# Side-chain replacements in a minibinder against an AAA+ ATPase domain-containing protein

The target was an AAA+ ATPase domain-containing protein from Curculionidae.

Target sequence: MKHLLITGDPGVGKTTLVKKIIENLSKSSILFDGFITEEVRNHSFHRTGFEVRLLKSNDVAVLADKNKKQSSDQGVKQLGPYTVYVANFEQLTLQLISFFENGILIIDEIGKMELFSKKFEQCVETAFKKKNIRILATVPVRGPPFVAALKRDNGCQLFTVTRENRDSLVNEISRLLISSS

Starting binder sequence: QDEDEDEYIRYIFDGLDRKTLERILRNLERRLREIKKRGVKNKYDREEIERIKRRIRIVRALLKRMQ

Here is the predicted structure of the unmutated complex.
Amino acid sequence: MKHLLITGDPGVGKTTLVKKIIENLSKSSILFDGFITEEVRNHSFHRTGFEVRLLKSNDVAVLADKNKKQSSDQGVKQLGPYTVYVANFEQLTLQLISFFENGILIIDEIGKMELFSKKFEQCVETAFKKKNIRILATVPVRGPPFVAALKRDNGCQLFTVTRENRDSLVNEISRLLISSS
Amino acid sequence: QDEDEDEYIRYIFDGLDRKTLERILRNLERRLREIKKRGVKNKYDREEIERIKRRIRIVRALLKRMQ
């Protein structure tokens, strides 16, 4: 049984795809939990940041925004125009990942912003080794070495999302997750 | 094994704020009460209870350090 990785260009619809898979899992008896990352946009629909949402509790935290922060702010990093709130991300997600023992763990996304947290990287690495967990994760096309290692891992199956295959991948991945449980 | 998991959790949760650790503790305590109310049926229930008890101990120790 392989873990499932979803990759594809920014804006291709990876999070939308994951949301549709979650809908299918919710109609089944499969145990799952996890989180998704959602874009925050202004009134002109320009992206201003990112939020992380837990699937079961619906708790939310700001992952990143374009606000400038003083260097004295703890637990923040910079990535391009974004201030990344690593501490917020850790407070929201680390218990979920580290305590998950059985079922499908959904991680959207294992990417550059999230991997500023070495504790998150450790939690994910440990979760990939657990025997009663199957991971569904999104990853960027180009990412830090940890992402490259996951893509090469024989225990992972990689799906590349395009605008053309997005709908068929929802069905294919949902069947894999539901039927092989 | 158990000692490795304890060390892992301490590392992962080091630096979480008091409010978050208190929430985690409440969730663990609630889960423990739920299992005890349902009744311990098998070895998996016993293993889960022992795991939860260890996690409660670790989180309480982290909170005590913040006093």

None of the binders was made or assayed, and all structures and binding effects were computed.

## Contacts with target Lys119 and Phe99

The first mutant changed binder Tyr11 to Arg, Asp14 to Lys and Leu28 to Pro, and was predicted to bind far more loosely than the running best, then the starting design. Tyr11 and Asp14 had made backbone hydrogen bonds to target Lys119, and Leu28 had rested against target Phe99. The mutant could not be placed reliably. Positive charges near Lys119 and a proline within helix 2 were both plausible causes.

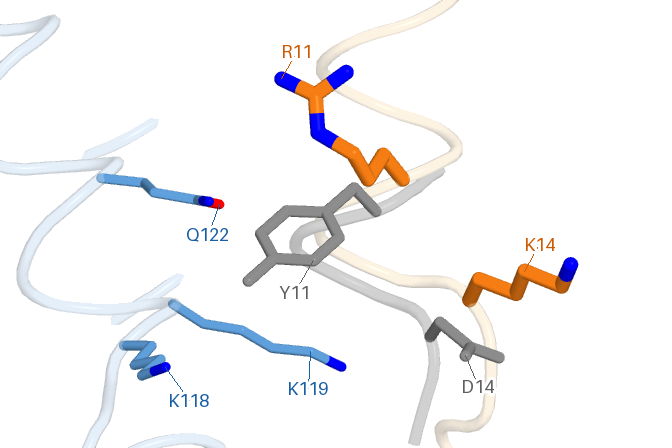
Tyr11 to Arg and Asp14 to Lys, with old side chains gray, new ones orange, and target Lys118, Lys119 and Gln122 blue. Dashes in these pictures mark polar contacts in a single prediction; the text follows the consensus of the predictions, so the two can differ.

A mutant combining Leu28 to Met, Arg51 to Asn and Arg55 to Phe was expected to bind much less tightly. Leu28 and Arg55 had touched target Phe99, while Arg51 lay against target Glu101 and Arg55 formed a salt bridge with it. No dependable binding geometry emerged, perhaps because Glu101 had lost its positive partners.

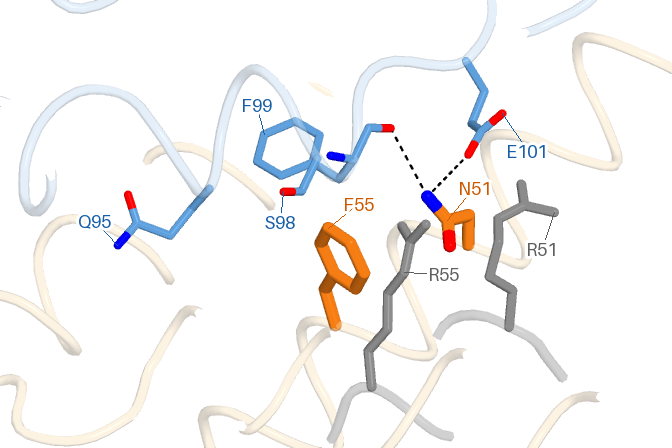
Arg55 to Phe and Arg51 to Asn, with target Phe99 and Glu101.

When Tyr8 to Leu, Tyr11 to Phe and Arg23 to Ala were modelled, the complex was greatly destabilized. Tyr8 had contacted target Ser98, Cys123 and Thr126, Tyr11 had engaged target Lys119, and Arg23 had hydrogen-bonded to the backbone of target Gln91. The new arrangement was uncertain, and no single replacement could be blamed.

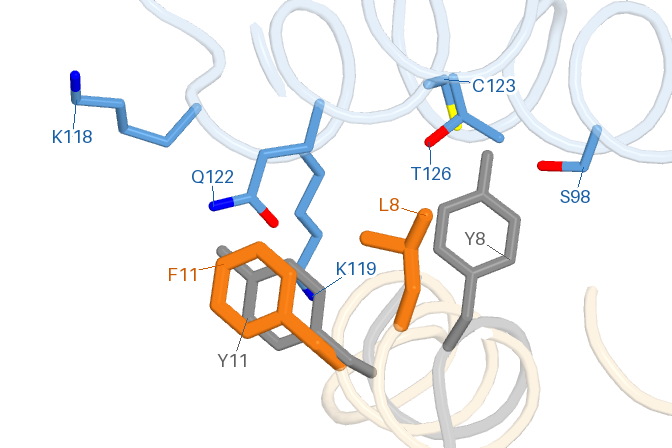
Tyr8 to Leu and Tyr11 to Phe, with target Ser98, Lys119, Cys123 and Thr126.

Changing Tyr11 to His, Asp17 to Glu and Leu28 to Ala decreased the binder's predicted affinity. Glu17 preserved the contacts with target Gln91, but His11 only grazed target Lys119 and Gln122, and Ala28 fell short of target Phe99. The smaller side chains probably covered the target less well, although contacts also shifted around binder Tyr8 and Phe13. The starting design remained the running best.

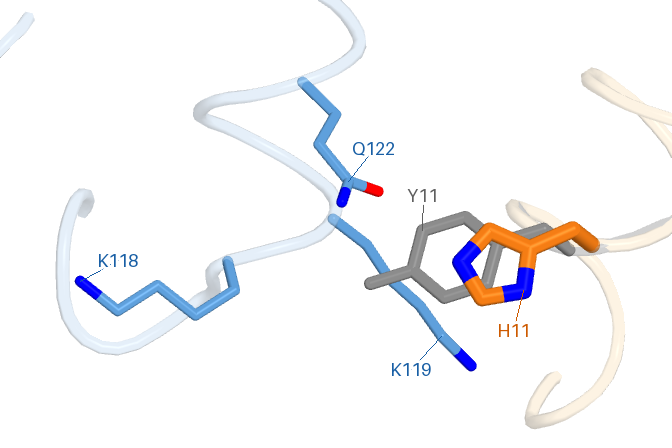
Tyr11 to His, with target Lys118, Lys119 and Gln122.

## Helix 1 near target Cys123

The mutant replacing Tyr8 with Phe was predicted to bind more tightly and became the running best. The ring still met target Cys123 and Thr126 but exchanged Ser98 for Gln122, which also gained a hydrogen bond from binder Tyr11. Removing the hydroxyl may have let helix 1 settle more comfortably against the target.

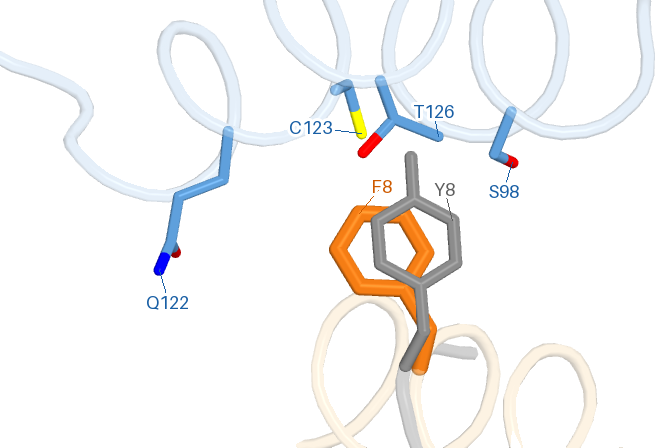
Tyr8 to Phe, with target Ser98, Gln122, Cys123 and Thr126.

## Helix 2, Tyr11 and the periphery

Taken alone, Lys41 to Arg was expected to bind about as tightly as the running best, and was not kept. Both side chains were positive, and neither made lasting contact with the target from this loop.

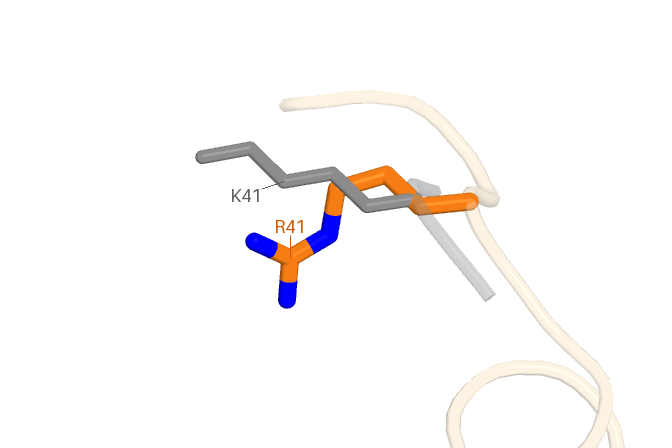
Lys41 to Arg, with no target residue near enough to draw.

When Asn27 to Asp was modelled, the stability of the complex was essentially unaffected. Asn27, in helix 2, had only brushed target Gln95, whereas Asp27 hydrogen-bonded to it. The bond may merely have repaid the cost of displacing water from the carboxylate. Asn27 was retained.

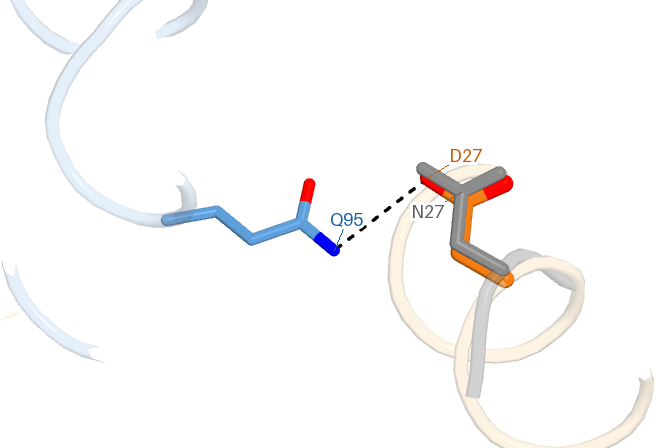
Asn27 to Asp, with target Gln95.

Together, Tyr11 to Met, Arg23 to Lys and Ile24 to His sharply decreased computed affinity and were discarded. Tyr11 had engaged target Lys119 and Gln122, Arg23 the backbone of target Gln91, and Ile24 target Gln95 and Phe99. With no trustworthy structure, explanations were tentative: methionine lacked the ring and hydroxyl of tyrosine, and histidine brought polarity to a nonpolar contact.

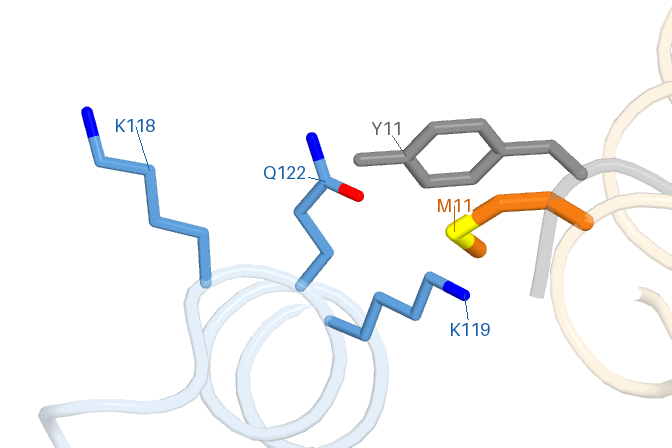
Tyr11 to Met, with target Lys118, Lys119 and Gln122.

The Lys64 to Arg mutant was predicted to be on par with the running best and was set aside. This helix 3 position kept its charge and had no persistent target contact in either form.

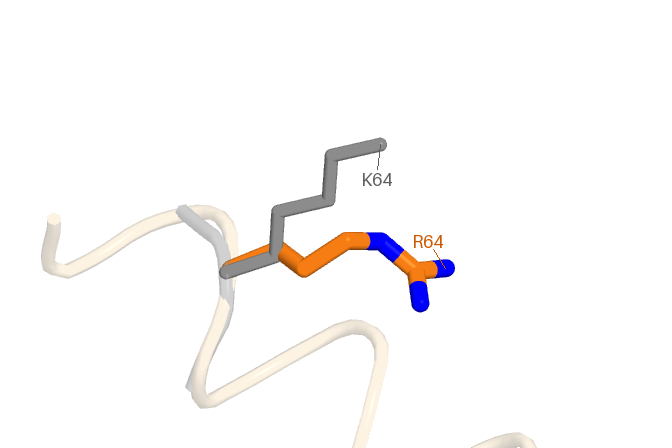
Lys64 to Arg, with no target residue near enough to draw.

A mutant carrying Tyr11 to Phe, Ile24 to Val and Leu28 to Ser was expected to bind far less tightly and was dropped. Its position on the target was unresolved. Ile24 and Leu28 had both leaned on target Phe99, so shortening them may have uncovered that ring, while Phe11 had no hydroxyl to offer target Gln122.

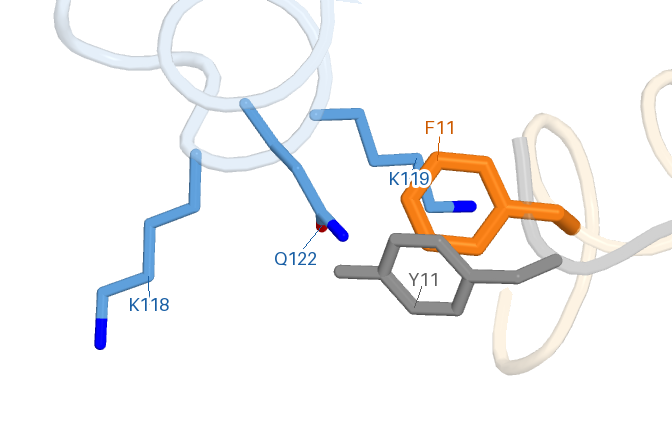
Tyr11 to Phe, with target Lys118, Lys119 and Gln122.

## Contacts with target Gln91 and Glu101

When Ile9 to Leu, Arg10 to Met and Asp17 to Thr were modelled, the complex was stabilized, and all three joined Phe8 in the running best. In helix 1, Leu9 met target Phe99 as isoleucine had, and position 10 made no regular contact before or after. In the following loop, Thr17 preserved the backbone and side-chain hydrogen bonds to target Gln91 but no longer packed against it.

Binder Gly15 gained a backbone hydrogen bond to Gln91, Leu16 lost contact with target Glu90, and Arg55 came near the like charge of target Lys130. A better fit of the loop around Gln91 could explain the gain, but no replacement was tested separately.

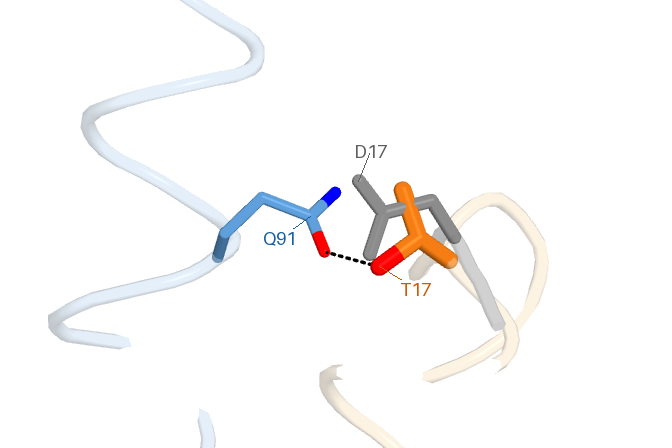
Asp17 to Thr, with target Gln91.

Changing Phe13 to Val, Arg51 to Glu and Arg55 to Lys greatly decreased predicted affinity, and none was kept. Phe13 had lain against target Gln95 and Phe99, and Arg51 against target Glu101. Arg55 had paired with Glu101 while touching Phe99 and hydrogen-bonding to its backbone. No reliable complex was obtained. Lost aromatic packing, repulsion between Glu51 and Glu101, and the shorter reach of lysine were all possible contributors.

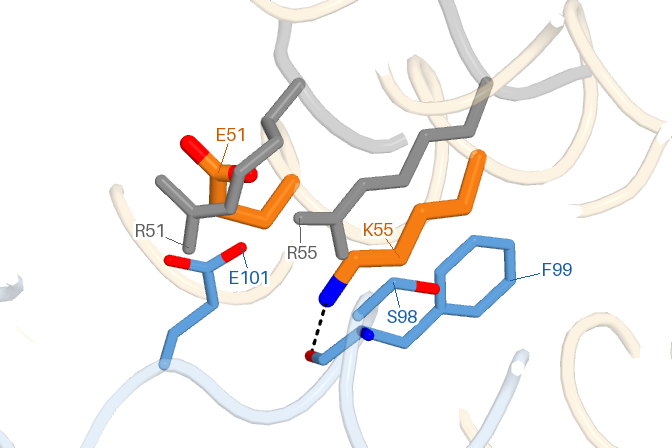
Arg55 to Lys and Arg51 to Glu, with target Ser98, Phe99 and Glu101.

## Position 8 and the margins of the interface

Replacing Phe8 with Ser gave a mutant predicted to be on par with the running best, so Phe8 stayed. Ring packing against target Gln122, Cys123 and Thr126 gave way to a hydrogen bond with Gln122, and binder Tyr11 lost its own bond to that residue. Binder Ile12 now reached Gln122, and Phe13 reached target Leu94 and Ser98, perhaps compensating. The earlier gain from Phe8 therefore seemed to reflect a poor fit of tyrosine more than any need for a ring.

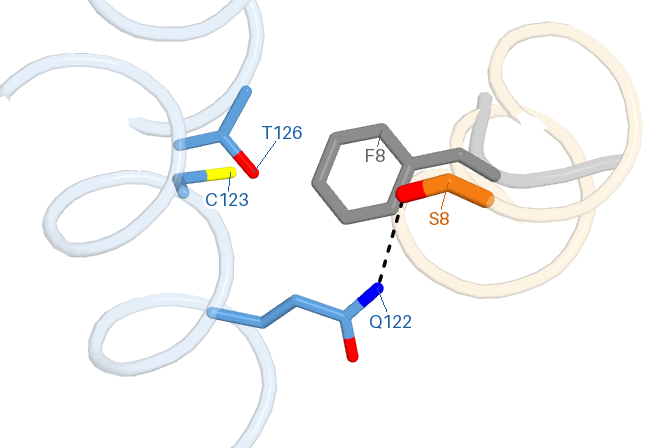
Phe8 to Ser, with target Gln122, Cys123 and Thr126.

Taken together, Asn27 to Asp, Lys36 to Glu and Ile58 to Val were expected to leave binding about as tight, and were not adopted. None of these positions in helices 2 and 3 held a contact before or after, and this time Asp27 formed no steady bond to target Gln95.

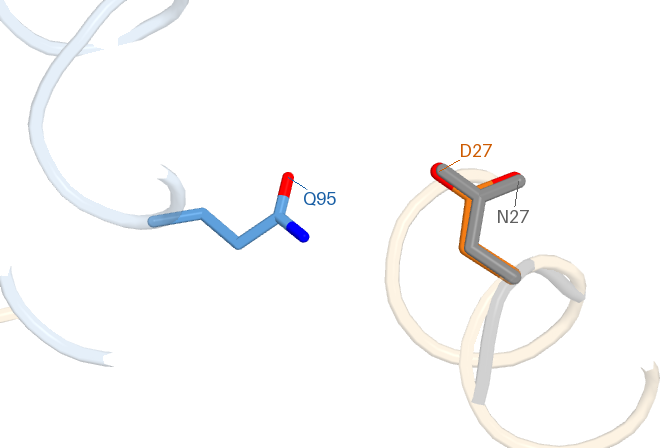
Asn27 to Asp, with target Gln95.

When Lys37 to Ala was modelled, the complex was about as stable as before, and the running best stood. Neither residue engaged the target from this part of helix 2, which probably explained why the lost charge mattered little.

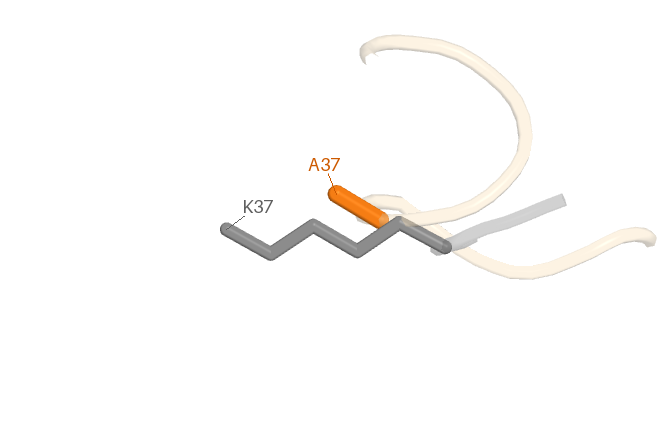
Lys37 to Ala, with no target residue near enough to draw.

## The interface as a whole

The best design overall carried Tyr8 to Phe, Ile9 to Leu, Arg10 to Met and Asp17 to Thr. It was predicted to bind far better than the starting design, and its interface was modelled with confidence.

Final sequence: QDEDEDEFLMYIFDGLTRKTLERILRNLERRLREIKKRGVKNKYDREEIERIKRRIRIVRALLKRMQ

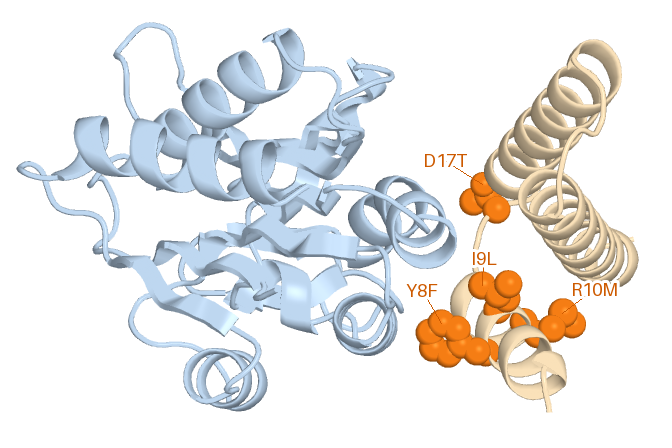
The final complex, with the target pale blue, the binder pale orange and side chains that differ from the start as orange spheres.

The predictions favored substantial nonpolar side chains at binder positions 9, 13, 24 and 28 around target Phe99, with Ile12 against target Leu94, Lys119 and Cys123. Around this patch, they favored Tyr11 beside target Lys119 and Gln122, hydrogen bonds to target Gln91 from the Gly15 backbone, Thr17, Thr20 and Arg23, and arginines at positions 51 and 55 facing target Glu101. At binder position 8, phenylalanine was preferred to tyrosine, and serine did about as well as phenylalanine. The replacements tried at positions 27, 36, 37, 41, 58 and 64 made little difference.

The predictions disfavored mutants that replaced Tyr11 or Arg23, put smaller or polar residues around target Phe99, introduced proline into helix 2, or removed the arginines facing target Glu101. Because every such mutant carried several replacements, these cautions applied more firmly to the combinations than to any one position.